Mutating a minibinder against an Lrp/AsnC family transcriptional regulator from Rhodobacterales

Target sequence: MQVDDTDRRILRQIQAEPDAQASELAERAGVTPATFARRLERMRDAGIVKAIREQVDWRALGYAVEVSLRITLDKTEPRAFDEFIQAAREVPEVISIGTFLGRVDARLLVIARDMPEYQRIYREKILTLPHMTDIEALMQVATIKDSQSVPL

Starting binder sequence: SNALEELRQEARAVIRDLVENIEQFSNEEIEQRLNDLVEKLKGLGASAEDVEQFQMLMQFIAVHLQEDPKHLKLKSYLDQVDRFFDILMAQQ

Predicted complex (target, then binder):
Amino acid sequence: MQVDDTDRRILRQIQAEPDAQASELAERAGVTPATFARRLERMRDAGIVKAIREQVDWRALGYAVEVSLRITLDKTEPRAFDEFIQAAREVPEVISIGTFLGRVDARLLVIARDMPEYQRIYREKILTLPHMTDIEALMQVATIKDSQSVPL
Amino acid sequence: SNALEELRQEARAVIRDLVENIEQFSNEEIEQRLNDLVEKLKGLGASAEDVEQFQMLMQFIAVHLQEDPKHLKLKSYLDQVDRFFDILMAQQ
Repeated sequence: MQVDDTDRRILRQIQAEPDAQASELAERAGVTPATFARRLERMRDAGIVKAIREQVDWRALGYAVEVSLRITLDKTEPRAFDEFIQAAREVPEVISIGTFLGRVDARLLVIARDMPEYQRIYREKILTLPHMTDIEALMQVATIKDSQSVPL
Repeated sequence: SNALEELRQEARAVIRDLVENIEQFSNEEIEQRLNDLVEKLKGLGASAEDVEQFQMLMQFIAVHLQEDPKHLKLKSYLDQVDRFFDILMAQQ
């Protein structure tokens, strides 16, 4: 599917005013409500527009510890990547997973309420993940930008 | 300025000693030596927020020294301490 200028106008309005009614978004995008709905459905079917979900601020809920883990996997094991990712997905305190083509194979973002909880998570849920040959842990101080908007 | 730089160098030396001689320290000794650094920062009059952040960093390093002694990342720990002091000194 190709995204045209009309689709981009629609996406800009959705990102700018996520709580606005569809009729208001259509008007601001310069299209009829019918066109807005048809274009949005097409973009959803193509996977360009994802589900809308409420975001919960875990820091406001008392999660004071954020750790970025940089993982290197066993290069001699063909199933290492798939088995690691499958296991890591099941750790609730891992709130983000990224994968790379460089020396680091994966990045996990771990949250915890305090250091004793982080220590327990690390011992029981992280060190037990399969096929890791190296871990570098970085204490994350702040997230300066976490954009939900695509530059359109 | 001189006191914070001296504390940075002391923190680096303490962490290096812990990493290089990890088998010689109990978990309690690791915690005590890192906590002593936090008390020194507090004694230099750092803000409560800065003391709390440094305490979290020392506790974080202690977790990794205690839980994963086979894969210690000395350079990473030192870089994180250096970054903390860079930020702290820039606020002065």

All structures and changes in binding described here come from computation, not from experiment.

1. M56Q+D68V scores below the starting design, which remains the template. In binder helix 3, Met56 rests against target Val65, Met115 and Met139; glutamine gives up Val65 and forms a hydrogen bond to the Ala64 backbone. In the following binder loop, Asp68 hydrogen-bonds to target Tyr122 and touches Leu127, whereas valine keeps only Leu127. The new hydrogen bond apparently does not repay these losses, though either mutation could be responsible.

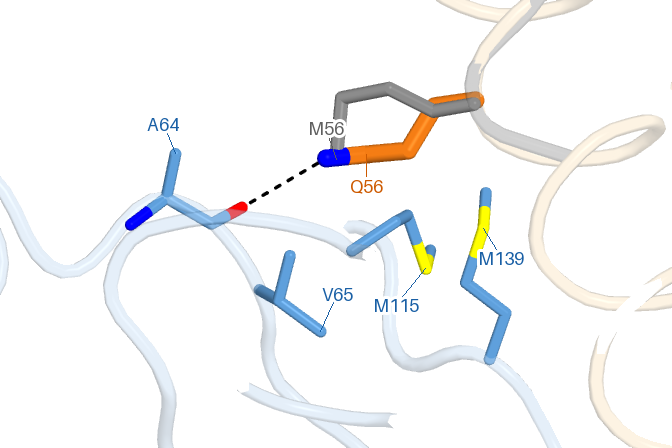
M56Q, with the old side chain in gray, the new one in orange, and target Ala64, Val65, Met115 and Met139 in blue. Each close-up shows one of several predicted models, with close polar atoms joined by dashes; some don't hold up in repeat predictions, and the text doesn't count them.

2. With F60Y+H71Q, predicted binding is greatly reduced. Binder Phe60, in helix 3, occupies a largely nonpolar patch formed by target Val67, Met115, Tyr118, Ala137, Leu138 and Met139. Tyrosine hydrogen-bonds to the Ala137 backbone but loses Tyr118 and Leu138. In the binder loop, His71 only grazes the target, and glutamine adds a bond to the target's Ile135 backbone. Extra hydrogen bonds thus guarantee nothing; the added hydroxyl may disturb how the ring is seated.

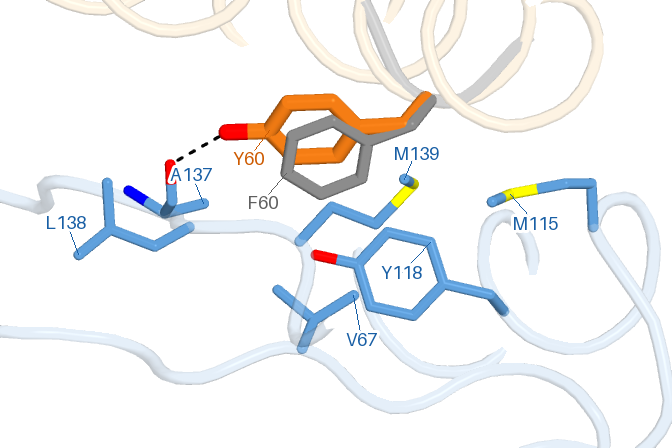
F60Y among target Val67, Met115, Tyr118, Ala137, Leu138 and Met139.

3. F60W+K73L scores far below the template. Tryptophan at binder position 60 loses contact with target Val67 and Tyr118, suggesting that the larger ring cannot settle where phenylalanine does. In the binder loop, Leu73 still touches target Glu136 but cannot make the salt bridge that lysine forms with Asp134. Poorer fit and the missing charge pair may both contribute.

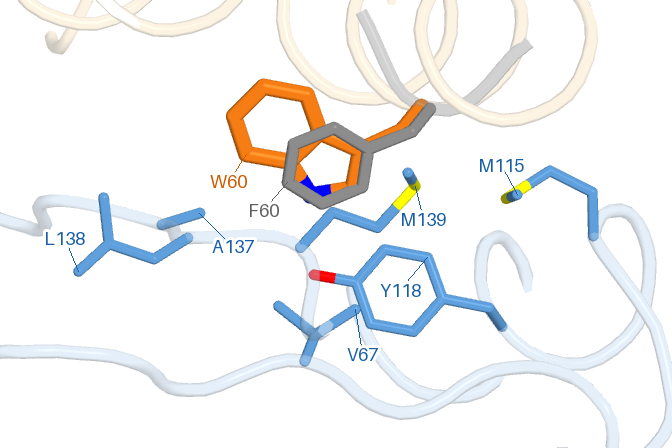
F60W with target Val67, Met115, Tyr118 and Ala137 through Met139.

4. For H71R+K73H, predicted binding is improved. Where binder His71 merely brushes the target, the longer arginine hydrogen-bonds to the backbone of target Met132 and lies against Asp134 and Ile135. Binder His73 exchanges the lysine salt bridge for hydrogen bonds to target Asp134 and the Ile135 backbone, while staying against Glu136. The loop seems to grip this target strand more fully, although the gain cannot be assigned to one mutation. Both enter the template.

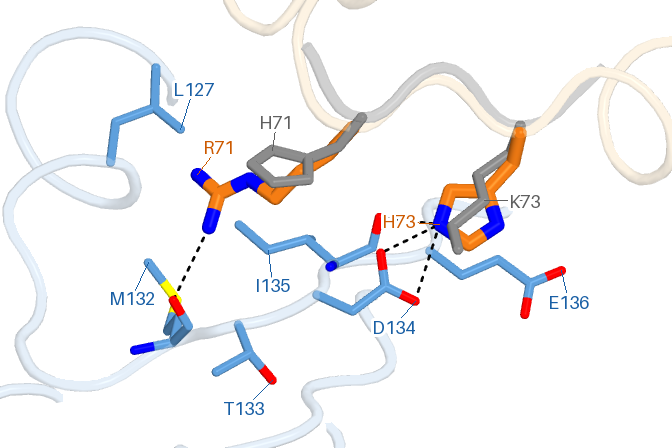
H71R+K73H beside target Leu127 and Met132 through Glu136.

5. L57Q+E67I scores below the new template. Binder position 57, in helix 3, touches target Met139 with either side chain. Further along, binder Glu67 has a salt bridge to target Arg123, a hydrogen bond to Gln119 and contact with Tyr122, all of which isoleucine forfeits. Binder Gln66 also loses its bond to target Gln119, and binder Gln80 lets go of target Ala137 and Leu138. A thinner polar network is a plausible cause.

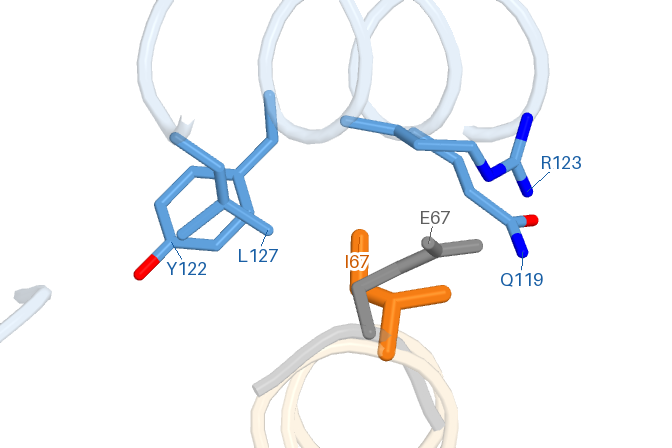
E67I near target Gln119, Tyr122, Arg123 and Leu127.

6. M56E+E67D reduces predicted binding. Glutamate at binder position 56 hardly reaches target Met115 and Met139 and leaves Val65 altogether. Binder Asp67 preserves the bonds to target Gln119 and Arg123 but no longer touches Tyr122. Replacing methionine with a charge beside nonpolar side chains is a likely cost, though the shorter acid may share the blame.

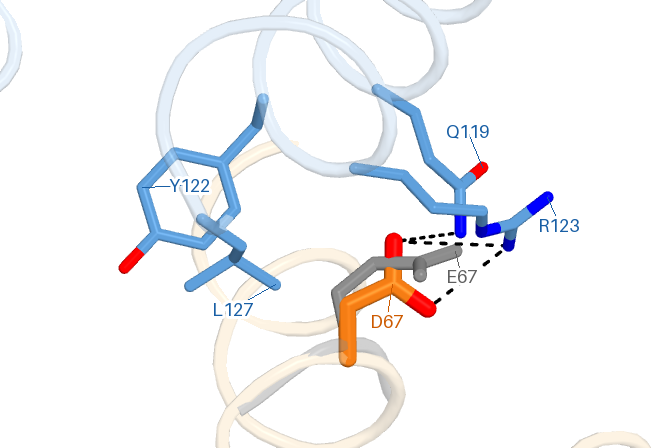
E67D with target Gln119, Tyr122, Arg123 and Leu127.

7. V63P+R71L scores far below the template. Binder Val63 normally sits against target Tyr118 and Gln119, while binder Arg71 bonds to the target's Met132 backbone. This variant cannot be placed reliably on the target, so its contacts are unknown. Proline lacks the amide hydrogen that a helix needs and may distort helix 3, and a leucine side chain cannot donate arginine's hydrogen bond.

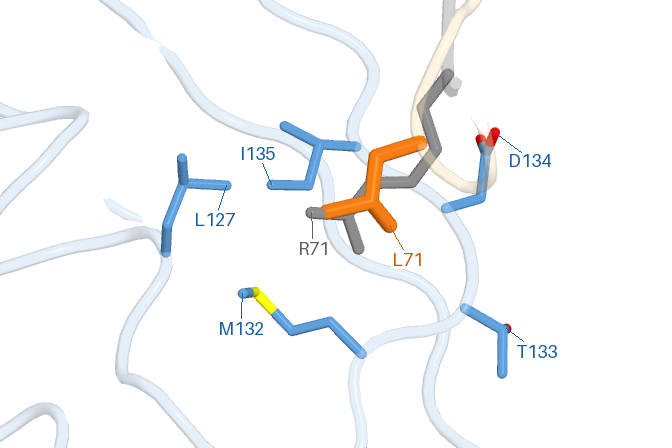
R71L with target Leu127 and Met132 through Ile135.

8. Under H73L+Q80N, predicted binding is sharply reduced. Binder Leu73 stays against target Glu136 but loses both of histidine's hydrogen bonds. In helix 4, binder Gln80 bonds to the backbone of target Ala137 and Met139 and touches Leu138; asparagine, one methylene shorter, makes no lasting contact. Binder Ser76 also parts from target Glu136. Together, the mutations appear to loosen a whole row of attachments along the target strand.

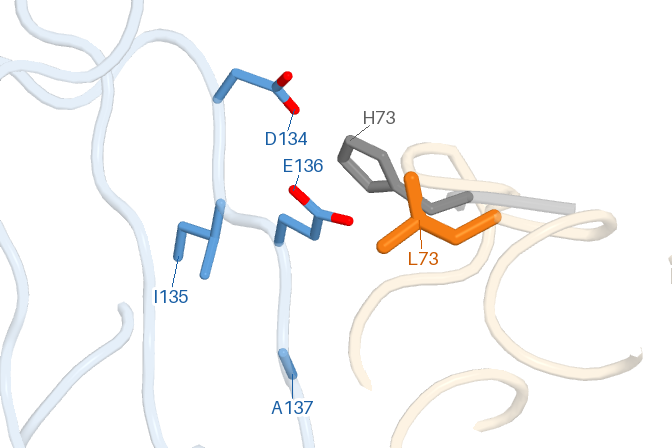
H73L beside target Asp134, Ile135, Glu136 and Ala137.

9. Q66L+E67Q scores below the template. Binder Gln66 and Glu67 each hydrogen-bond to target Gln119, and neither replacement does. Leucine loses touch with the target, while binder Gln67 still lies against target Gln119, Tyr122 and Arg123 but lacks the charge for a salt bridge. Filling the space seems insufficient at this polar part of the target helix.

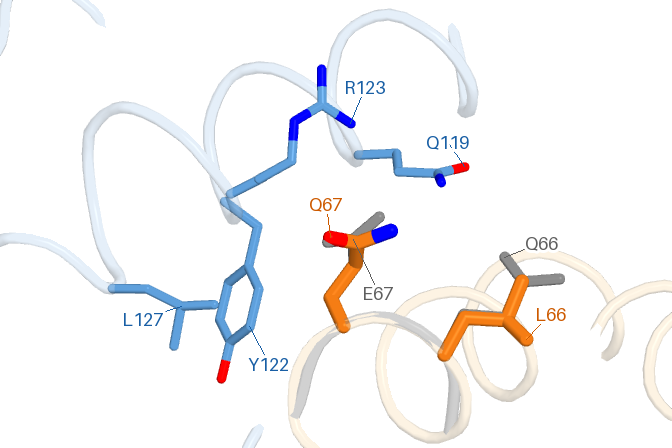
Q66L+E67Q near target Gln119, Tyr122, Arg123 and Leu127.

10. F60W+V63L greatly reduces predicted binding. Binder Trp60 retains target Ala137, Leu138 and Met139 but loses Val67, Met115 and Tyr118. Binder Leu63 adds target Tyr122 to valine's contacts, yet binder Met56 and Gln66 lose their links to target Met115 and Gln119, respectively. Two bulkier side chains may prop helix 3 away from the surface. Both tryptophan variants fare badly, which casts suspicion on that ring without isolating it.

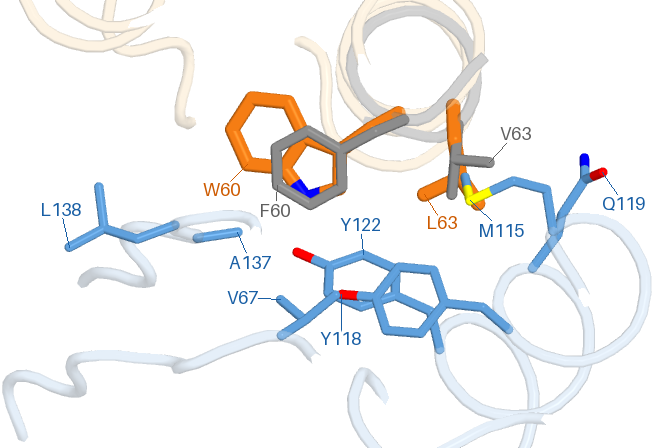
F60W+V63L among target Val67, Met115, Tyr118, Gln119, Tyr122, Ala137 and Leu138.

11. F60I+E67D scores below the template. The smaller binder Ile60 reaches target Val67, Met115 and Met139 but misses Tyr118, Ala137 and Leu138. Binder Asp67 again keeps its polar bonds while losing target Tyr122. Nearby contacts rearrange: binder Val63 and His64 gain interactions with Tyr122, while His64 loses packing against target Tyr118 and binder Met56 against target Met115. Isoleucine probably underfills the patch, although E67D has now appeared in two poorer variants.

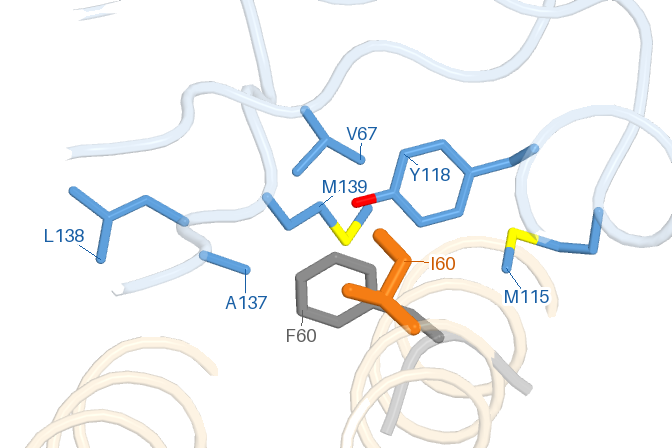
F60I among target Val67, Met115, Tyr118 and Ala137 through Met139.

12. With Q66E+E67P, predicted binding is much reduced. Neither new residue holds a contact, so their predecessors' bonds to target Gln119 and Arg123 vanish. The neighboring binder Asp68 also comes away from target Tyr122 and Leu127. That spread suggests that proline deforms the end of helix 3 and the start of the loop, in addition to removing a salt bridge.

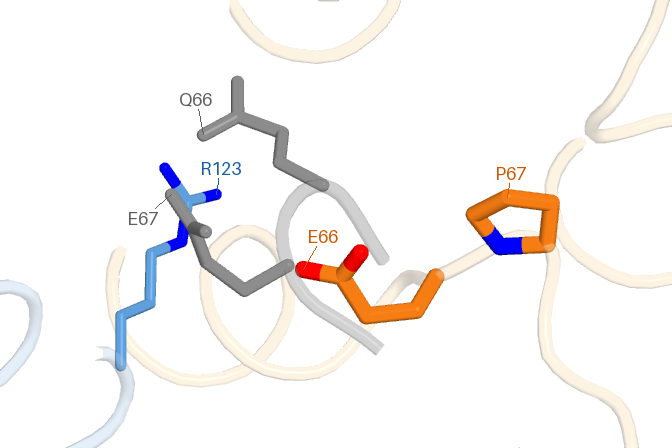
Q66E+E67P near target Arg123, with the old binder superimposed on the new pose.

13. L41A+L57F scores above the template. Binder position 41, in helix 2, has no stable target contact before or after. Binder Phe57 lies against target Met139 just as leucine does, while binder Met56 gains target Ala64 and binder Phe60 loses target Tyr118. An aromatic ring can pair favorably with methionine, and alanine might let the helices settle differently, but these small contact changes do not establish the cause. Both mutations are carried forward.

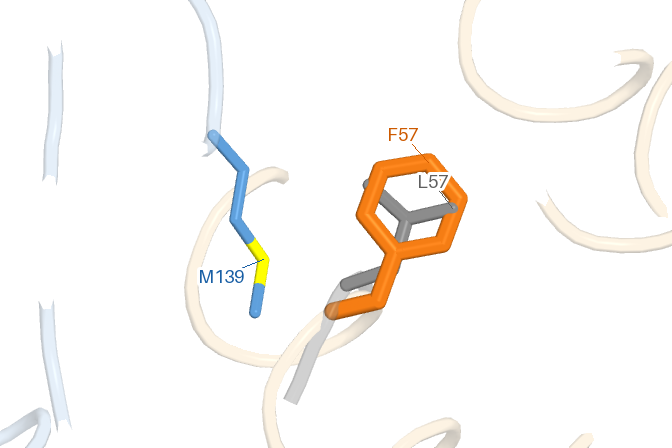
L57F beside target Met139.

14. M56R+R71H leaves predicted binding essentially unchanged, and the template is kept. Binder Arg56 retains methionine's contacts with target Ala64, Val65 and Met139 and adds Met115. Its long aliphatic stem may supply packing that glutamine and glutamate do not. Binder His71 bonds to the backbone of target Thr133 instead of Met132 and still touches Asp134 and Ile135. Both mutations may be tolerated, or their effects may cancel.

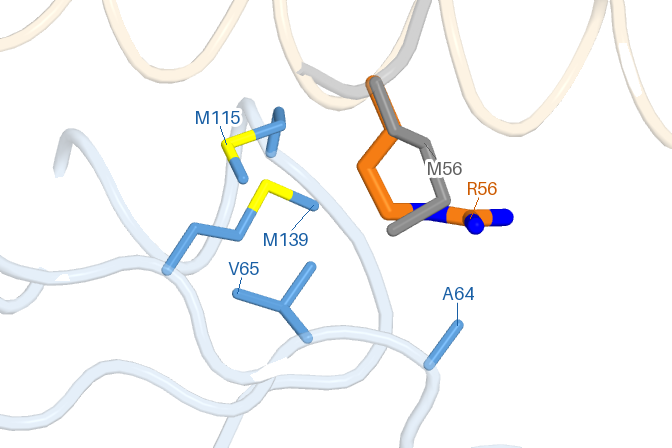
M56R with target Ala64, Val65, Met115 and Met139.

15. N2G+Y77F scores about level with the template and is not adopted. Binder position 2 is near the start of helix 1 and position 77 is in helix 4, and neither engages the target in either form. Although Tyr77 neighbors the binder's interface residue Ser76, its hydroxyl appears dispensable.

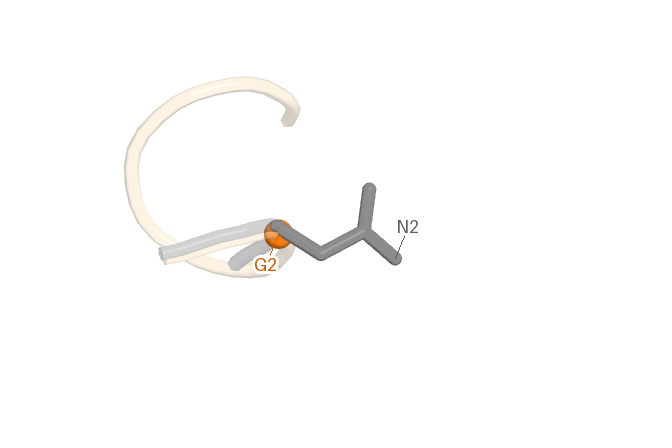
N2G in the binder, with no target residue near enough to draw.

16. After E23G+L65M, predicted binding is about the same, so the template stands. Neither binder position, in helices 1 and 3 respectively, holds a target contact before or after. Binder Arg71 loses its hydrogen bond to the target's Met132 backbone, a further hint that this particular bond is not essential.

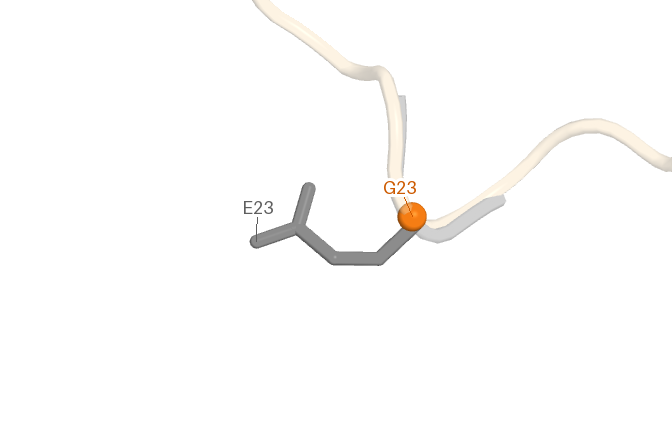
E23G in the binder, with no target residue within drawing range.

17. Q24N+N27P scores on a par with the template and is also set aside. The old and new residues make no persistent target contact, though binder Met56 slips off target Ala64. Unlike the prolines at binder positions 63 and 67, Pro27 removes no interface side chain, and it lies near the beginning of helix 2, where proline is generally easier to accommodate.

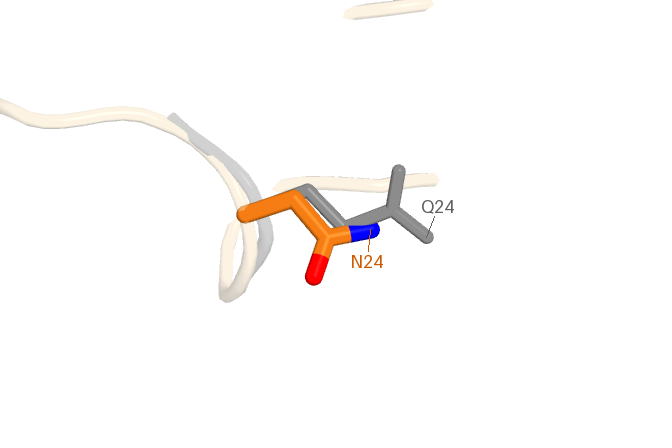
Q24N in the binder, with no target residue close enough to show.

The best design is variant 13, which carries L41A+L57F+H71R+K73H. It scores above the starting design, and its interface is predicted with confidence.

Final binder sequence: SNALEELRQEARAVIRDLVENIEQFSNEEIEQRLNDLVEKAKGLGASAEDVEQFQMFMQFIAVHLQEDPKRLHLKSYLDQVDRFFDILMAQQ

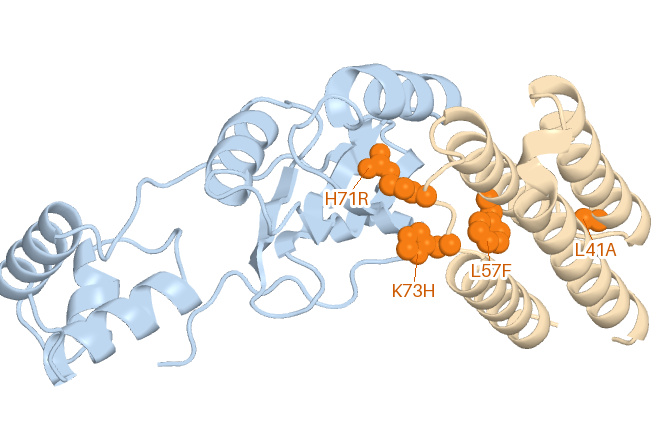
The final complex, with the target in pale blue, the binder in pale orange and side chains that differ from the start as orange spheres.

The predictions favor a nonpolar center on binder helix 3. Phe60 covers target Val67, Met115 and Ala137 through Met139, and variants with tyrosine, tryptophan or isoleucine there all score lower. Beside it, binder position 56 suits a long side chain able to pack, such as methionine or possibly arginine, and Phe57, introduced together with Ala41, rests on target Met139.

Around this center, the predictions favor polar side chains with the appropriate reach and charge. Binder Gln66, Glu67 and Asp68 engage target Gln119, Tyr122 and Arg123, with binder Val63 and His64 against target Tyr118. Along the target strand from Asp134 to Met139, binder His73, Ser76 and Gln80 supply hydrogen bonds, supported by arginine or perhaps histidine at position 71.

The changes to avoid are proline in the contacting part of helix 3, glutamate or glutamine at binder position 56, a shorter side chain at 80, and nonpolar replacements for the hydrogen-bonding residues. Because every variant pairs two mutations, each of these single-position preferences remains an inference.